# Side chains at the interface of a nanobody and a DUF3349 protein

A valine in one of the target's helices sits at the heart of this site, offering a binder both a hydrophobic side chain and a backbone hydrogen bond. The target is a DUF3349 domain-containing protein from Lysobacter capsici, and the binder is a nanobody of 115 residues. All structures and binding outcomes here are computed predictions, not laboratory measurements.

Target sequence: MTSSDLPDHLRGTAELVARAYPHGIPAADYLPLLSVLAEHMSQSNLALLADVWSNHEGSGYNDVLRVLSDPAPSSAVRDRLDAAGFAQWVEQP

Starting nanobody: QLQLVESGGGLVQAGGSMRLSCAASRNIEDFVVGWHRQAPGKQRELVAKIFIAFITYADSVKGRFTISRDNTKNTVYLQMNSLKVEDTAVYYCAATDFGEKTTYWGQGTQVTVSS

Modelled complex:
């Protein structure tokens, strides 16, 4: 408890994505990534992380709203997450 | 409150290297930490940021700059290689706290690249 505490589930998600995209998230993968993750976490939590991953400060909430209204998940993005431990992350109690 | 102090700036010839440090007054492991720069007459721009293991660079510095951190020293670094005259700017460290949604800024350190 030495700084502002990031909830464990947000830290775990950030670590998963960093493993899946060690060189950053390509522009084409950004919205599909949000679309896949939105199936498994609240929109407010996802928006906080989306602000970090986005190239536009403060766009995370609107980007999450966009993928919630028009989902476009990608099998390539899901496969990349699977290689990084996505199934294990989804199964966390 | 959080205090950030940048150091390491100065004068360097084009093609040279320089390392900036951003020392925090407390643990910033869970902060989004970024280096920004502002050249005279230009808007401040993000250069690099780091959050957990996630790292992003501006296109203009990709392959030349490296952001890293040492959580045991509460310090974030910017290694700048192959410096160009257009990298001349005041470089600022910024850290954003998720819980408070507050961004803290350092005072800035001048980097001058001469041809």
């Amino acid at each position: 408890m030495t700084s502002s505490d990031l909830p464990d589930h947000l830290r775990g998600t950030a670590e998963l994505v960093a493993r899946a995209y060690p060189h950053g998230i390509p522009a084409a993968d950004y919205l599909p990534l949000l679309s896949v993750l939105a199936e498994h976490m609240s929109q407010s939590n996802l928006a906080l992380l989306a602000d970090v991953w986005s190239n536009h400060e403060g766009s995370g909430y609107n980007d999450v709203l966009r993928v919630l209204s028009d989902p476009a998940p990608s099998s390539a993005v899901r496969d990349r997450l699977d290689a990084a431990g996505f199934a294990q992350w989804v199964e966390q109690p | 409150q959080l205090q950030l102090v940048e150091s390491g700036g100065g004068l360097v010839q084009a093609g040279g290297s320089m390392r900036l440090s951003c020392a925090a007054s407390r643990n910033i492991e869970d902060f989004v930490v970024g280096w920004h720069r502002q050249a005279p007459g230009k808007q401040r721009e993000l250069v690099a940021k780091i959050f957990i293991a996630f790292i992003t660079y501006a296109d203009s510095v990709k392959g030349r700059f490296t952001i890293s951190r040492d959580n045991t020293k509460n310090t974030v670094y910017l290694q700048m290689n192959s410096l160009k005259v257009e990298d001349t700017a005041v470089y600022y460290c910024a850290a954003t706290d998720f819980g408070e949604k507050t961004t803290y800024w350092g005072q800035g350190t001048q980097v001058t690249v001469s041809s």

Numbering is sequential along each chain and follows no antibody scheme. Each trial alters the running best, initially the starting nanobody, and is ranked against it.

## 1. K49→Y and F98→L

Together, K49→Y in CDR2 and F98→L in CDR3 rank far worse. In the starting binder, K49 hydrogen-bonds to the backbone of target V52, while F98 rests against target L6, L48 and V52. The variant cannot be placed reliably on the target. Either substitution could be responsible, and neither is kept.

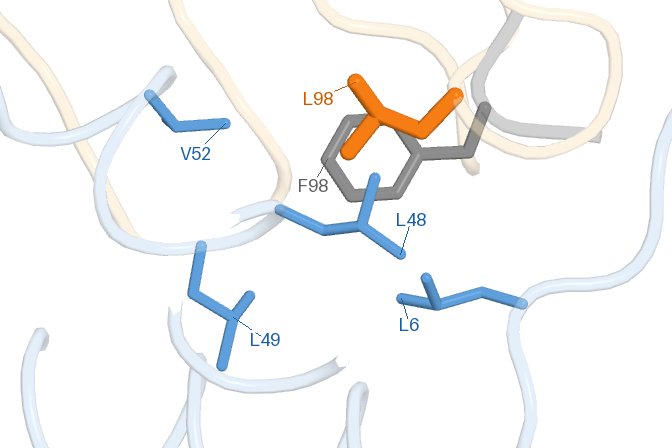
F98→L, laid onto the earlier design's pose near target L6, L48, L49 and V52, with the old side chain gray, the new one orange and target residues blue. Dashes in these pictures mark polar contacts in a single prediction; the discussion ignores those that don't recur across predictions.

## 2. F98→Y

On its own, F98→Y ranks far worse. Tyrosine adds only a hydroxyl to the ring that meets target L6, L48 and V52, yet no dependable binding mode emerges. A plausible reason is that this hydrophobic patch offers the hydroxyl neither room nor a hydrogen-bond partner.

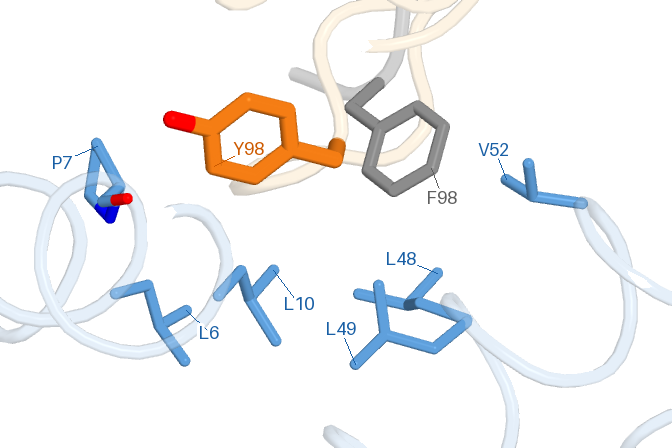
F98→Y beside target L6, P7, L10, L48, L49 and V52.

## 3. D30→G

The CDR1 substitution D30→G ranks worse. The aspartate lies against target L6 and forms a salt bridge with target R11. Glycine has no side chain for either role and may also loosen the loop, though the variant's placement is too uncertain to confirm this. The binder keeps D30.

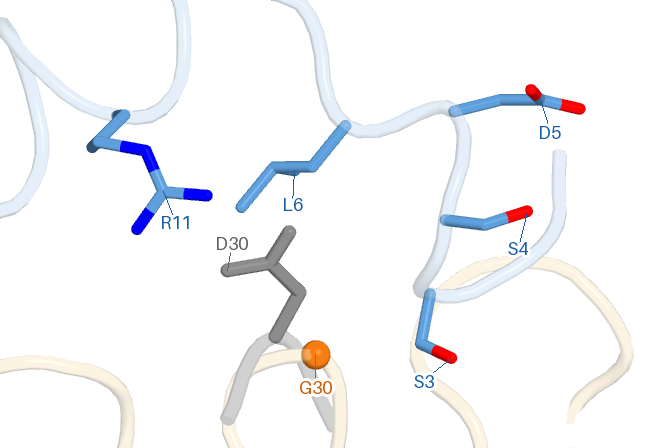
D30→G near target S3, S4, D5, L6 and R11.

## 4. I52→R

With I52→R in CDR2, the design ranks far worse. The isoleucine sits against the target helix at A14 and E15, whereas the arginine variant finds no convincing fit. Target E15 might look like a salt-bridge partner, but a long, charged side chain is probably a poor replacement for compact hydrophobic packing.

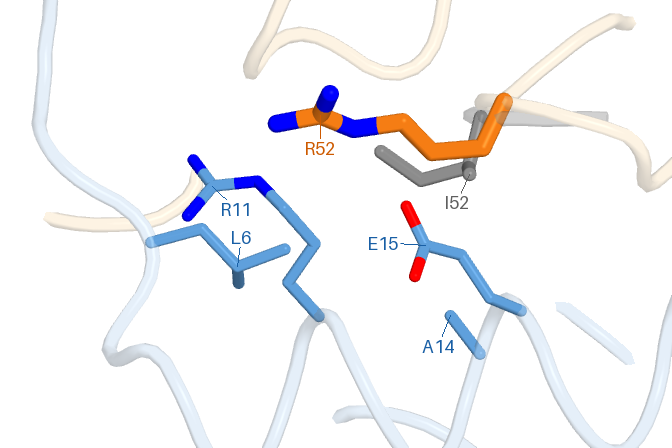
I52→R, laid onto the earlier design's pose, with target L6, R11, A14 and E15.

## 5. G99→L

G99→L in CDR3 ranks far better and becomes the running best. Glycine makes no lasting contact with the target, and leucine only grazes target D5 and L48. Such light contact hardly explains so large a gain. Leucine may cover the edge of the hydrophobic patch, or replacing a flexible glycine may steady the loop.

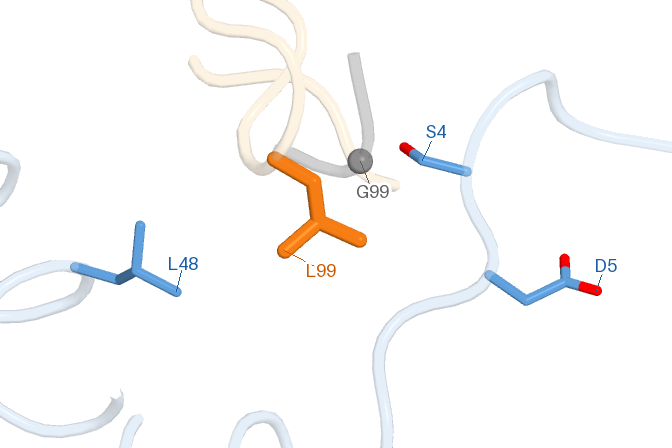
G99→L beside target S4, D5 and L48.

## 6. A53→F and K101→N

The pair A53→F in CDR2 and K101→N in CDR3 ranks far worse. Beforehand, binder A53 just brushes target A18, and binder K101 forms a salt bridge with target D51. Afterwards, the complex cannot be modelled with confidence. The ring may crowd the target helix, and asparagine gives up the charge, but the trial cannot separate these effects.

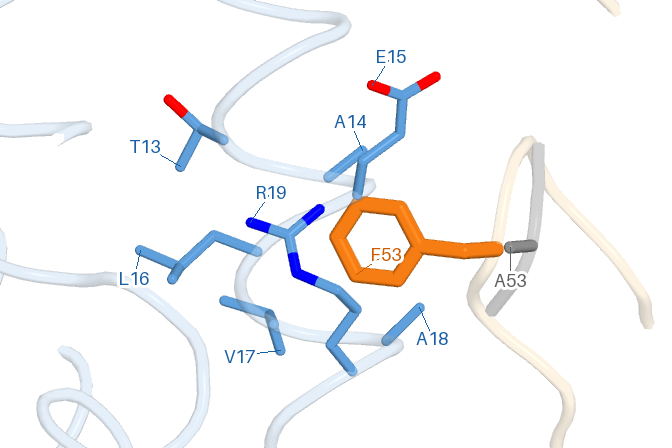
A53→F, laid onto the earlier design's pose, along target T13 to R19.

## 7. D97→R

D97→R in CDR3 ranks far worse. The aspartate has no stable partner on the target and the variant has no trustworthy placement, so contacts do not explain the drop. A larger side chain of opposite charge might disturb the loop that presents binder F98 and L99.

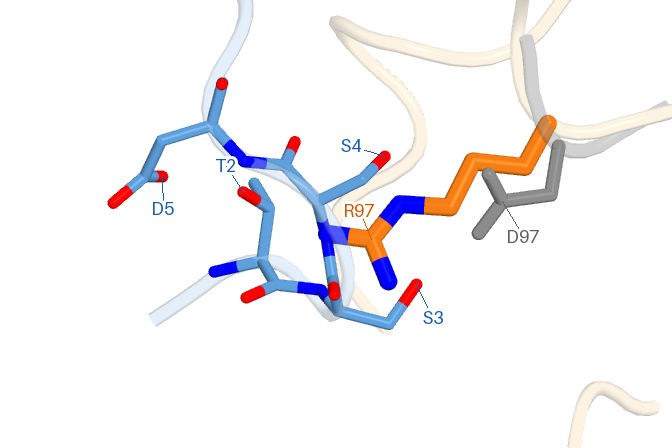
D97→R, laid onto the earlier design's pose, near target T2, S3, S4 and D5.

## 8. D97→N and F98→I

Combining D97→N with F98→I gives a design that ranks better, and both are carried forward. Binder position 97 still makes no persistent contact. In the previous running best, F98 reaches target L6, L48, L49 and V52, while the smaller isoleucine keeps only L6.

Elsewhere, binder V32 gains contact with target V52 and binder F51 with target L49, while the salt bridge from binder K101 to target D51 disappears. The interface appears to resettle, and neither substitution can be credited alone.

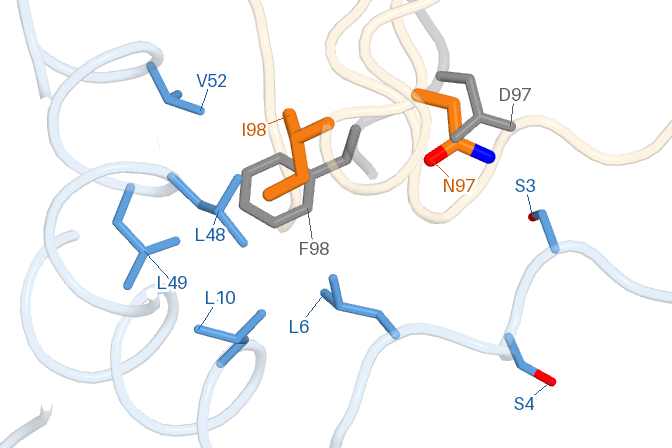
F98→I and D97→N with target S3, S4, L6, L10, L48, L49 and V52.

## 9. K49→Y

Made alone, K49→Y ranks far worse. Lysine donates a hydrogen bond to the backbone of target V52, and with tyrosine the binder has no well-defined position. A rigid ring probably cannot deliver a donor to the spot that the flexible lysine reaches. This substitution could account for trial 1, so the effect of F98→L remains unknown.

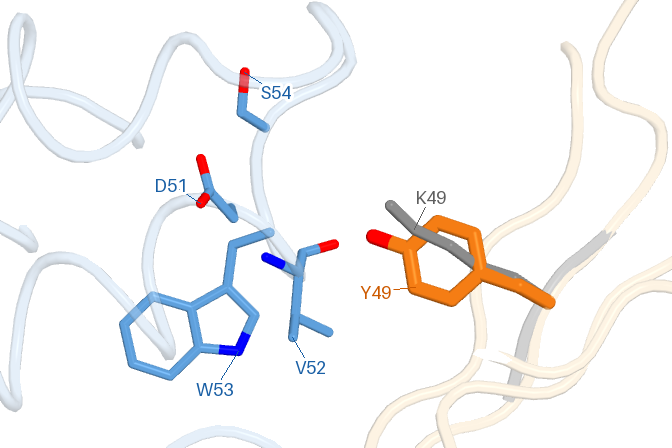
K49→Y, laid onto the earlier design's pose, beside target D51, V52, W53 and S54.

## 10. F54→W

Enlarging a CDR2 ring through F54→W ranks worse. Both side chains lie against target A18, I25, V52 and W53, so the contacts leave the difference unexplained. The bulkier indole may simply fit the same surface less comfortably. Phenylalanine stays.

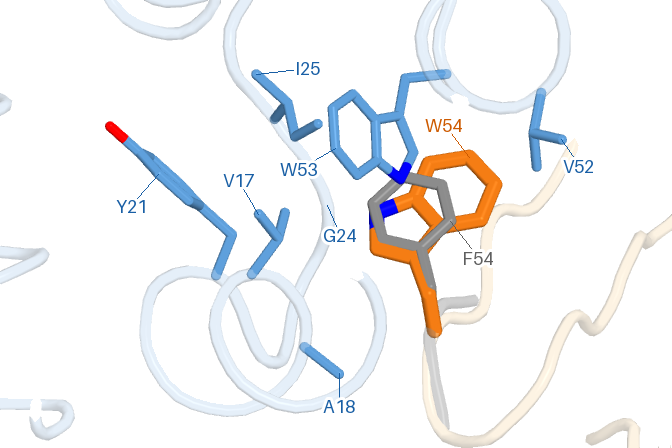
F54→W among target V17, A18, Y21, G24, I25, V52 and W53.

## 11. L99→E

The design ranks worse with L99→E. In the running best, leucine now leans on target P7, and glutamate does the same. Proline presents a nonpolar ring, which likely suits leucine better than a carboxylate that prefers water. Repulsion from nearby target D5 could add to the cost.

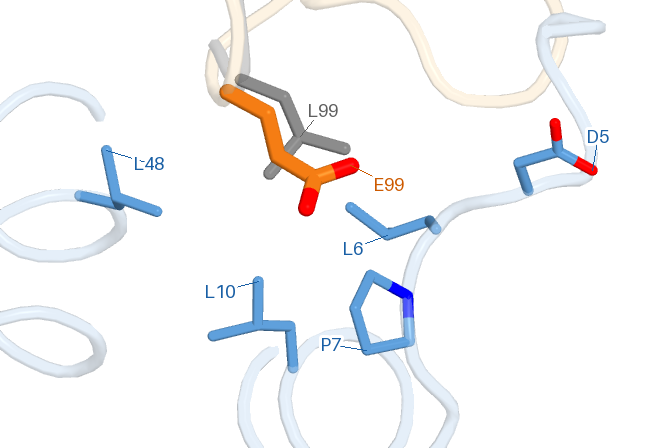
L99→E near target D5, L6, P7, L10 and L48.

## 12. T56→N

T56→N in CDR2 ranks about the same, and the running best keeps threonine. That residue has no consistent contact, and asparagine only skims target G24 and N55. The position seems to lie on the rim, where exchanging one small polar side chain for another matters little.

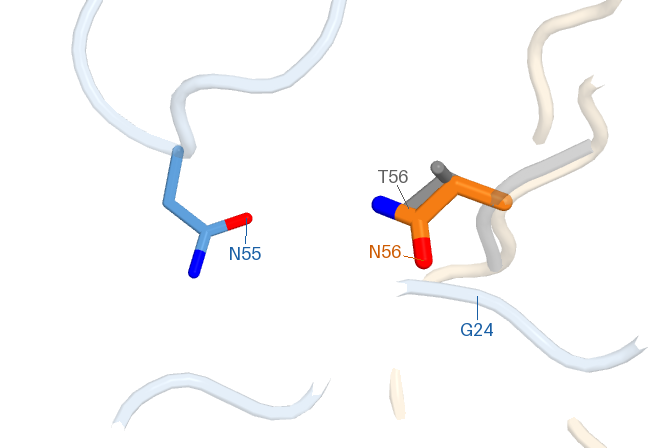
T56→N beside target G24 and N55.

## 13. V32→L

V32→L in CDR1 ranks better and joins the running best. Like the valine it replaces, leucine touches target V52, and binder I98 now meets that residue too. The extra carbon plausibly fills space and tightens the hydrophobic cluster. A substitution can thus keep its own partner while changing the contacts of another loop.

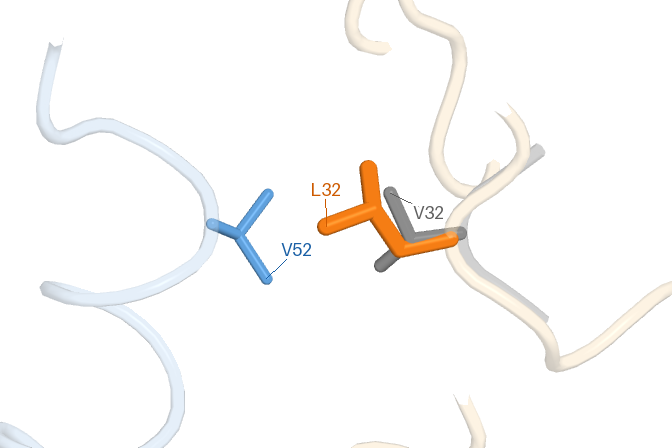
V32→L against target V52.

## 14. L99→H

L99→H ranks worse and is set aside. Leucine here lies along target D5 and P7, whereas histidine keeps P7 and trades D5 for target L10. Reaching a new residue is no guarantee of improvement. As with glutamate, a more polar side chain seems less suited to this spot than leucine.

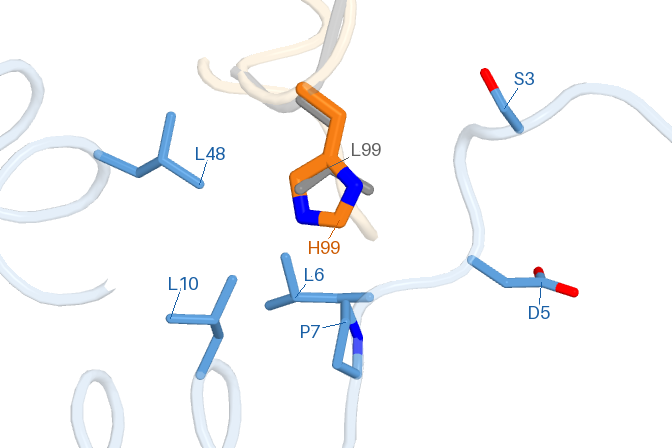
L99→H with target S3, D5, L6, P7, L10 and L48.

## 15. F54→H

With F54→H, the binder ranks worse. Histidine holds on to target I25 and W53 but loses target A18 and V52, suggesting that a smaller, polar ring covers this hydrophobic surface incompletely. Taken with the tryptophan result, this points to phenylalanine as the closest match in size and polarity among the rings tried.

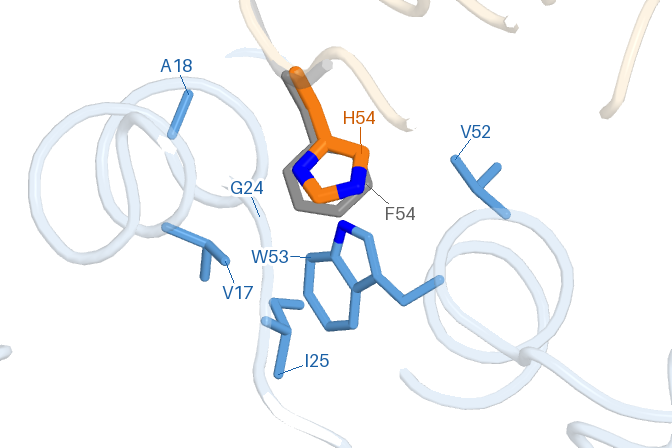
F54→H among target V17, A18, G24, I25, V52 and W53.

## 16. I98→M

The substitution I98→M ranks worse. Isoleucine contacts target L6 and V52, while methionine retains V52 and exchanges L6 for target L48. The salt bridge between binder K101 and target D51 returns without rescuing the design. Losing contact with target L6 may be the cost, or methionine's flexibility may suit the site less than a compact, branched shape.

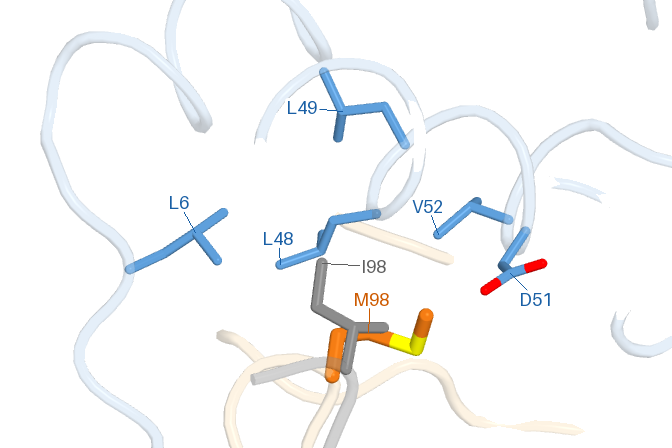
I98→M beside target L6, L48, L49, D51 and V52.

## What this target wants from a binder

The overall best is the design from trial 13. It carries V32→L, D97→N, F98→I and G99→L, ranks far better than the start, and has a confidently predicted interface.

Final nanobody: QLQLVESGGGLVQAGGSMRLSCAASRNIEDFLVGWHRQAPGKQRELVAKIFIAFITYADSVKGRFTISRDNTKNTVYLQMNSLKVEDTAVYYCAATNILEKTTYWGQGTQVTVSS

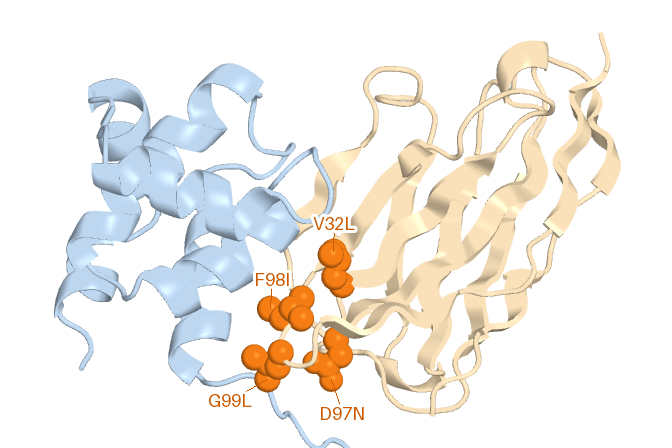
The whole final complex, with the target pale blue, the binder pale orange and the side chains that differ from the start as orange spheres.

The predictions favor a closely fitted hydrophobic core around target V52 and L6. Leucine at binder position 32 meets the valine, and isoleucine at 98 spans both residues, although its gain over phenylalanine is seen only alongside D97→N. Binder F51, never varied, covers target L6, A14, L49 and V52. Beside it, binder I52 lies on target L6, A14 and E15, and binder F54 on target A18, I25, V52 and W53. At the edge, leucine is the preferred residue tried at binder position 99, next to target D5 and P7.

They also favor keeping the polar anchors around this core. Binder K49 hydrogen-bonds to the backbone of target V52 and S54. Binder D30 pairs with target R11 and hydrogen-bonds to target S4. The salt bridge to target D51 appears dispensable, and binder position 56 accepts either threonine or asparagine.

The modelled rankings argue against charged or more polar side chains at binder positions 52, 54, 98 and 99, and against tryptophan at 54, methionine at 98 and arginine at 97. They likewise disfavor tyrosine at 49 and glycine at 30 or 99. Across this site, predicted binding seems to depend on the shape of a hydrophobic side chain as well as on its being nonpolar.